The starting design was a 114-residue nanobody set against the helices of a MarR family transcriptional regulator from Eubacteriales.

Target sequence: MKNIGKMIHVIDVKLKRKIDRLADEYNLTLIQFIAMEHIFIASKKGDVFQRDLEAALDVRRSTISNVLGILENKGYIRRESVVCDARLKKLVLTSAGESTFIEFEQRLAQDEAQDFQVFTDDEMETLLRLLKRLSETIK

Starting nanobody: QVQLQESGGGLVQAGGSLRLSCAASGSKLGRGVMGWYRQAPGKQREFVAISLSFRDYTAGSVKGRFTISRDNAKNTVYLQMNSLEPEDTAVYYCNVYSEDDDYWGQGTQVTVSA

Numbering is sequential along each chain, not by an antibody scheme. The structures and all effects on binding described here were computed, not measured.

The nanobody's CDR2 reached the target's E37, I41, E105 and L108, with F54 extending to the target's I19. Framework residue F47 lay against the target's K44 and K45, CDR3 residue Y97 met the target's F40, K44 and I102, and CDR1 touched its I102, E105 and A113. Each round made substitutions in the nanobody and compared the result with the reference, the best design up to then.

## Round 1: L52F and Y57A

L52F with Y57A gave a far poorer predicted binder. L52 had rested against the target's E37, I41 and F101, while Y57 covered I41 and hydrogen-bonded to E37. The variant could not be placed reliably, and added bulk at 52 could not be separated from the lost ring at 57.

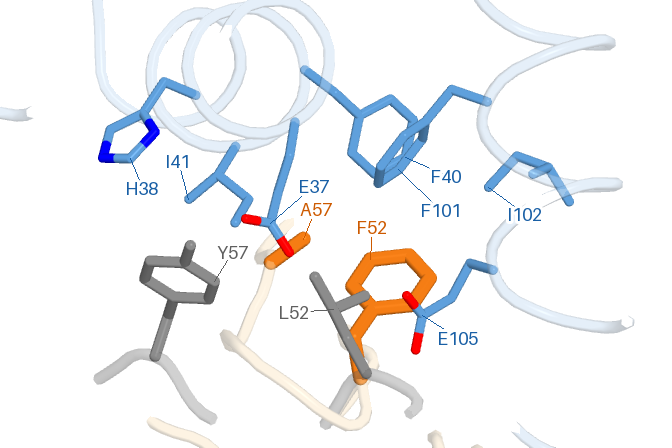
L52F and Y57A near the target's E37, I41 and F101, with old side chains gray, new ones orange and target residues blue. In every panel, a dashed line is a polar contact in that particular model; the description keeps to bonds found in a majority of the models.

## Round 2: Y57F

Y57F alone was expected to reduce affinity sharply. Phenylalanine kept the ring but lacked the hydroxyl that bonded to the target's E37. No dependable pose emerged, suggesting that this hydrogen bond helped anchor the loop.

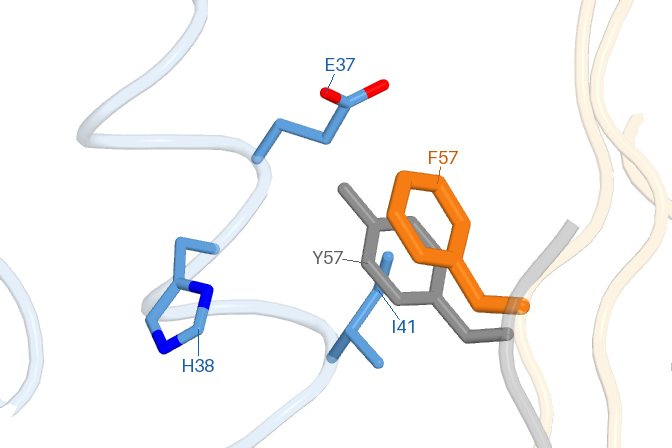
Y57F beside the target's E37, H38 and I41.

## Round 3: S53G

S53G made a poorer predicted binder, with an uncertain pose. Serine had hydrogen-bonded to the target's E105 and the backbone of A109, and touched L108. Glycine offered no hydroxyl and may also have loosened the loop.

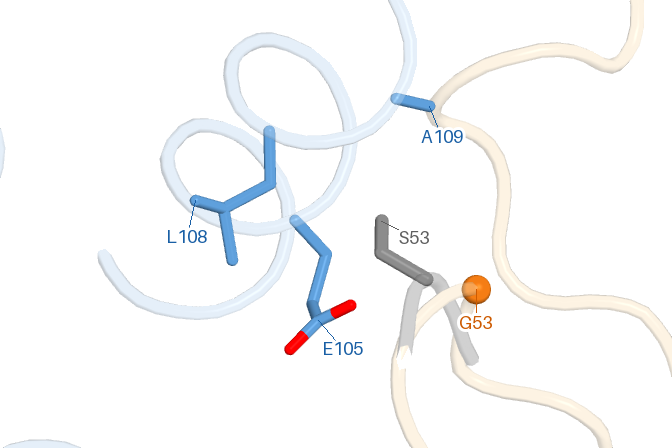
S53G laid onto the earlier pose, with the target's E105, L108 and A109.

## Round 4: S98I

S98I was expected to reduce affinity greatly, and no reliable placement was found. Serine had only grazed the target's I102 and Q106, so its contacts did not explain the loss.

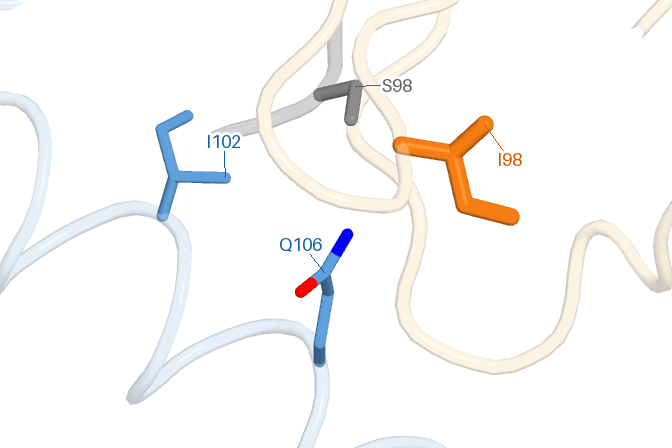
S98I laid onto the earlier pose, near the target's I102 and Q106.

## Round 5: Y57M

With Y57M, the design was a much poorer predicted binder and its pose was unresolved. Methionine could offer a nonpolar surface to the target's I41, but, like phenylalanine, could not replace tyrosine's hydrogen bond to E37.

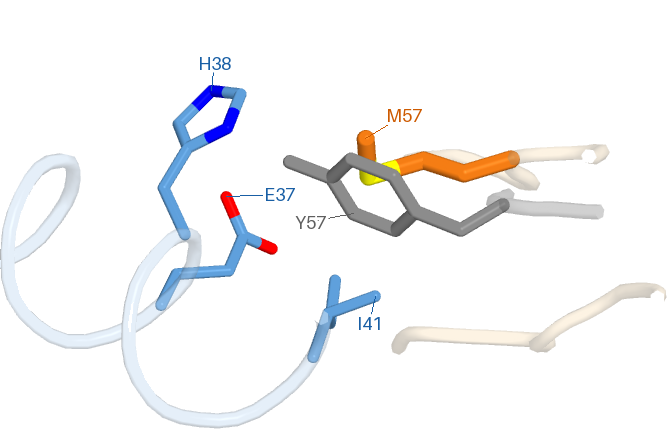
Y57M beside the target's E37, H38 and I41.

## Round 6: S53T

S53T was expected to enhance affinity, and was carried forward. Threonine preserved serine's hydrogen bonds and its contact with the target's L108, while also settling against A109 and E112. The extra methyl group probably improved the fit without sacrificing the hydroxyl.

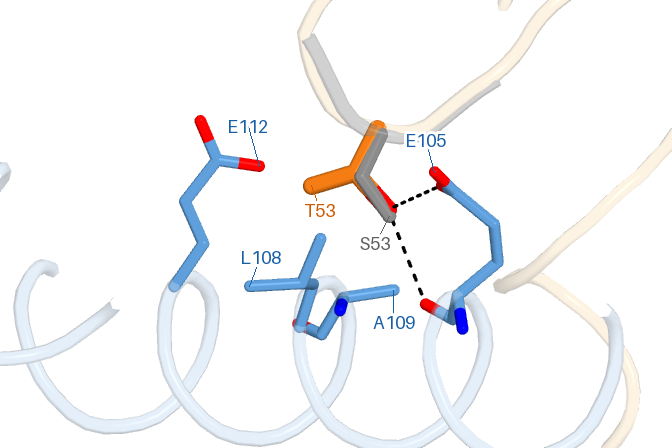
S53T among the target's E105, L108, A109 and E112.

## Round 7: Y57F and S98R

Combining Y57F with S98R produced a poorer predicted binder than the new reference. F57 still touched the target's I41 but lost E37, and R98, like serine, merely brushed I102 and Q106. The nanobody's Y97 also lost its hydrogen bond to the target's K44. The result fitted round 2, although arginine's share was unknown.

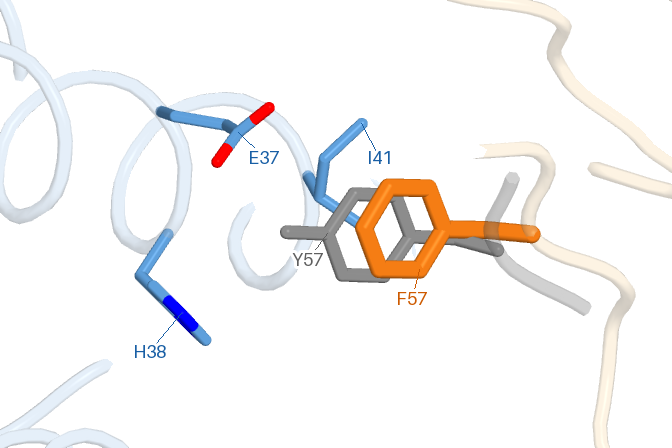
Y57F with the target's E37, H38 and I41.

## Round 8: L52H

L52H was expected to reduce affinity substantially, leaving no trustworthy pose. In the reference, leucine lay among the target's E37, F101 and E105. A rigid, polar ring probably suited that space less well, despite the neighbouring acids.

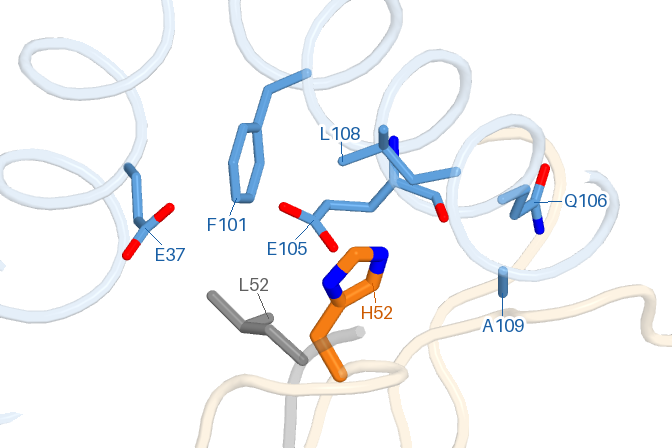
L52H laid onto the earlier pose, near the target's E37, F101 and E105.

## Round 9: L52I

L52I yielded a poorer predicted binder. Isoleucine kept leucine's partners and added the target's I41, but the nanobody's T53 lost its contacts with A109 and E112. Elsewhere, the nanobody's N72 reached those same residues and its K74 formed a salt bridge with the target's D121. Branching nearer the backbone may have shifted the fit, at a cost the new contacts did not repay.

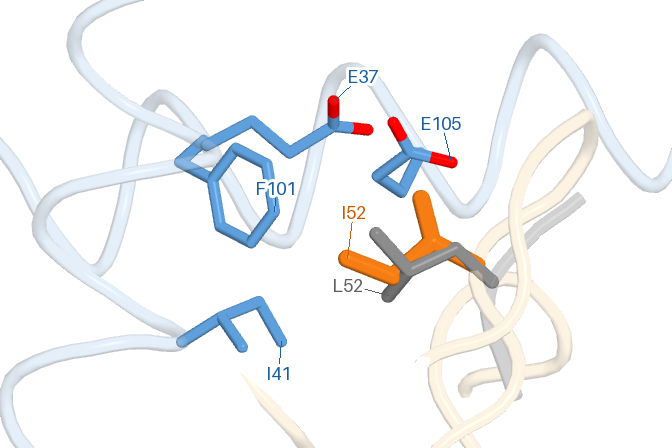
L52I among the target's E37, I41, F101 and E105.

## Round 10: L52Y and S98I

Together, L52Y and S98I made a far poorer predicted binder that could not be positioned with confidence. Tyrosine may have crowded leucine's place beside the target's F101, but S98I had already been damaging alone, so the effect of L52Y remained unclear.

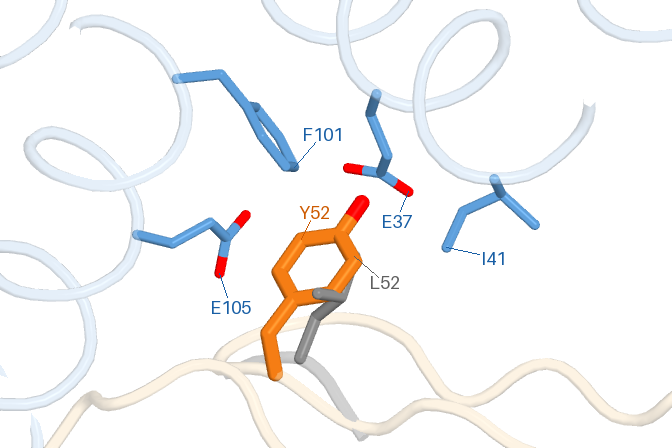
L52Y laid onto the earlier pose, with the target's E37, I41, F101 and E105.

## Round 11: L52R

A large reduction in affinity was expected from L52R, which had no settled pose. Arginine might have paired with the target's E37 or E105, but leucine's compact, nonpolar shape beside F101 apparently mattered more than complementary charge.

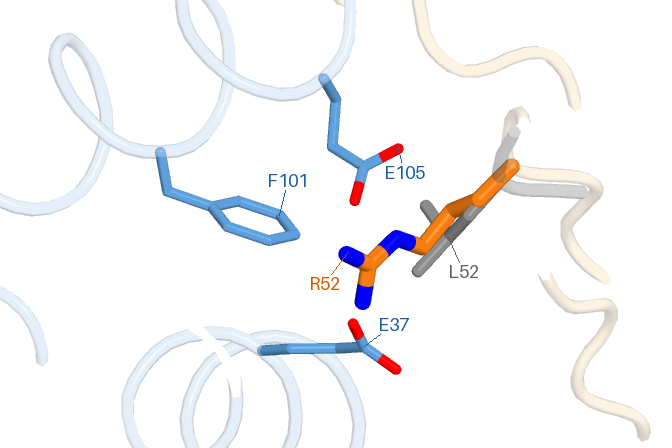
L52R laid onto the earlier pose, with the target's E37, F101 and E105.

## Round 12: I50W

I50W gave a much poorer predicted binder, with no credible placement. Isoleucine had sat against the target's I41, a simple aliphatic pairing, and the broad indole ring probably needed more room than was available.

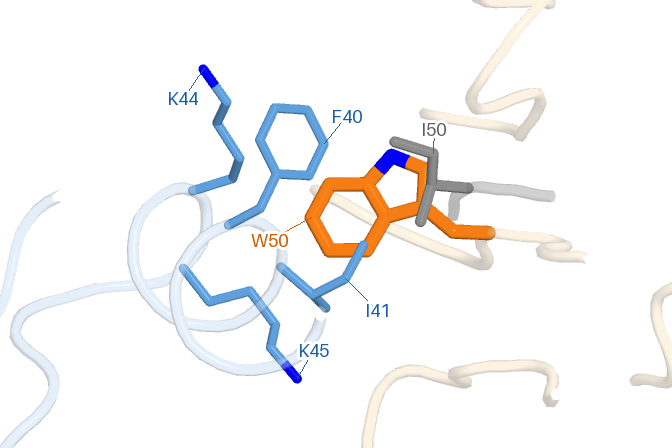
I50W near the target's F40, I41, K44 and K45.

## Round 13: E99V

E99V produced a better predicted binder and became the reference. The glutamate had lain close to the target's E103, like charge against like, with a backbone hydrogen bond to the target's S99. Valine lost that bond but lay against I102 and E103, while the nanobody's T53 eased away from A109. Less repulsion and more nonpolar contact plausibly explained the gain.

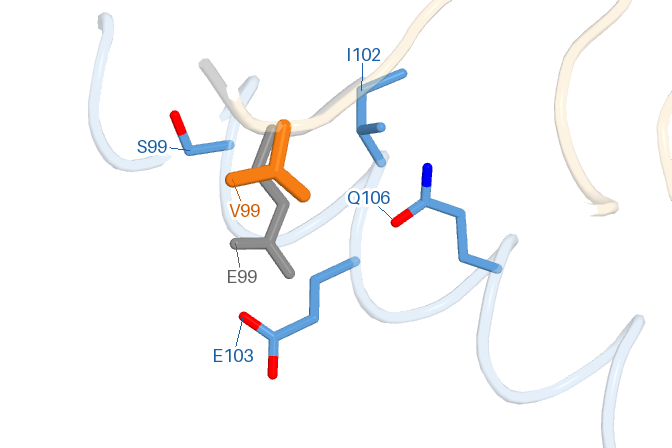
E99V near the target's S99, I102, E103 and Q106.

## Round 14: T53R and R55N

T53R with R55N was expected to reduce affinity steeply. R53 gained a salt bridge to the target's E112 but lost threonine's side-chain hydrogen bonds to E105 and A109. N55 replaced a salt bridge to E37 with a hydrogen bond, and the nanobody's L52 picked up I41. Losing the hydroxyl at 53 was a plausible cause, though neither substitution was isolated.

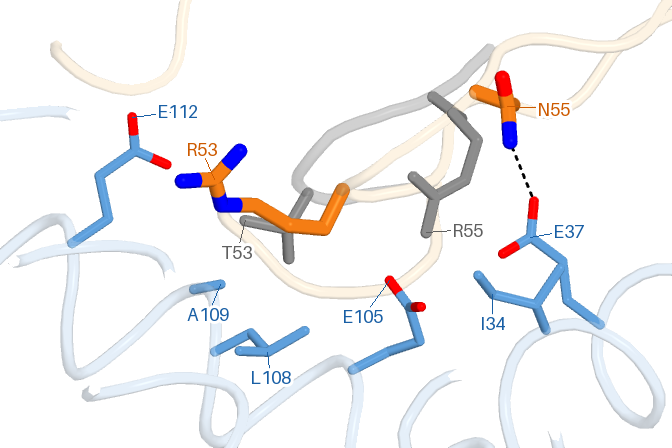
T53R and R55N with the target's E37, E105, A109 and E112.

## Round 15: R55S

R55S left predicted affinity essentially unchanged and was not kept. Serine hydrogen-bonded to the target's E37 in place of arginine's salt bridge, and T53 regained contact with A109. The charge at 55 therefore seemed dispensable, pointing indirectly to T53R in the previous round.

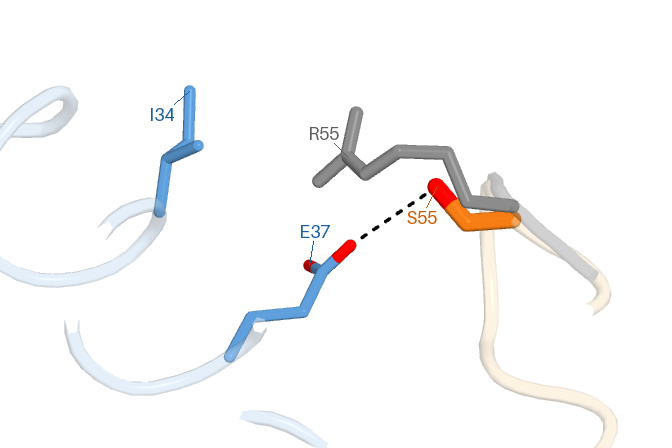
R55S near the target's I34 and E37.

## Round 16: F54Y and T58Y

F54Y with T58Y was expected to enhance affinity, and both entered the reference. Y54 kept phenylalanine's contacts with the target's I19 and L108, while Y58, like threonine, only skimmed K45. T53 again touched A109, but these modest differences did not explain the gain, and neither tyrosine could be credited alone.

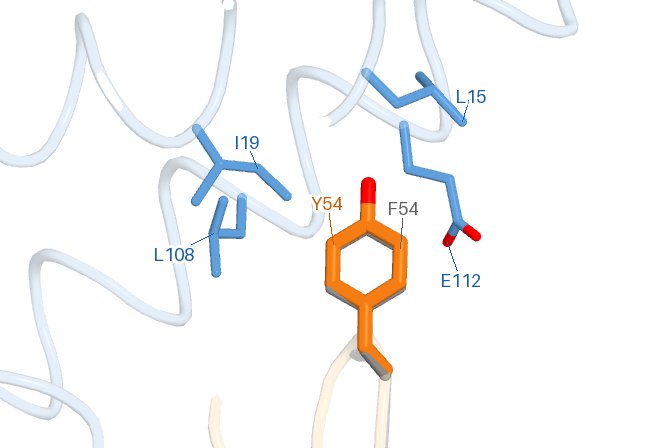
F54Y among the target's L15, I19, L108 and E112.

## Round 17: G30S

G30S was neither a better nor a poorer predicted binder to any clear degree, and was not retained. Glycine had scarcely reached the target's Q106, and serine made no consistent contact, as suited a peripheral position. T53's contact with A109 lapsed again, with little apparent consequence.

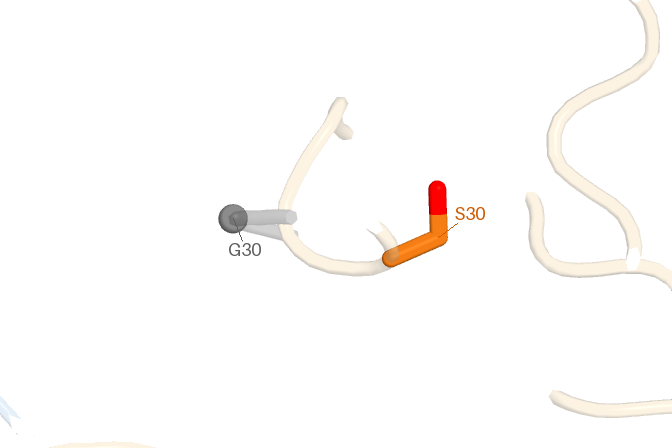
G30S, with the old nanobody laid onto the new pose and no target residue close enough to draw.

## What the predictions favored

The best design came from round 16 and carried S53T, F54Y, T58Y and E99V. It was a far better predicted binder than the start, with a confidently modelled interface.

Final nanobody: QVQLQESGGGLVQAGGSLRLSCAASGSKLGRGVMGWYRQAPGKQREFVAISLTYRDYYAGSVKGRFTISRDNAKNTVYLQMNSLEPEDTAVYYCNVYSVDDDYWGQGTQVTVSA

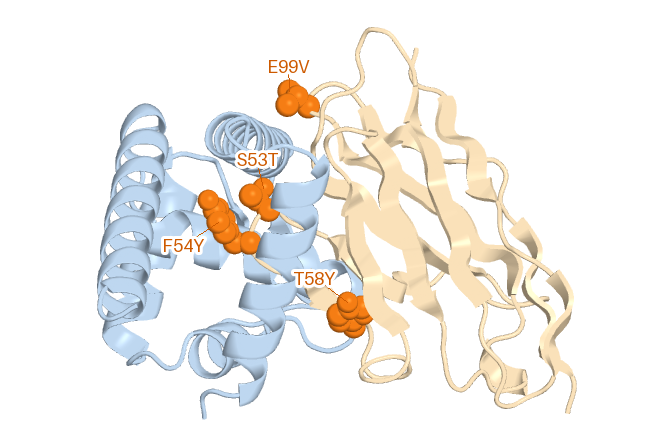
The final complex, with the target pale blue, the nanobody pale orange and side chains that differ from the start as orange spheres.

The predictions favored a closely fitted CDR2. Position 52 preferred leucine beside the target's F101, and 53 a small hydroxyl-bearing residue, best threonine, bonded to E105 and A109. Position 57 called for tyrosine, with its ring against I41 and its hydroxyl on E37. An aromatic ring at 54 consistently met I19 and L108, and isoleucine suited 50, whereas 55 tolerated serine in place of arginine.

Outside that loop, the nanobody's V33, F47 and Y97 supplied contacts to the target's F40, K44, K45, I102 and E105, though none was varied. Position 99 favored valine over an acid facing the target's E103. A similar pairing, the nanobody's D102 near the target's E98, remained untested.

The predictions argued against rings or charge at 52, tryptophan at 50, isoleucine at 98, and losing the hydroxyl at 53 or 57. Although the target's surface was rich in glutamates, none of the variants that introduced arginine was a better predicted binder.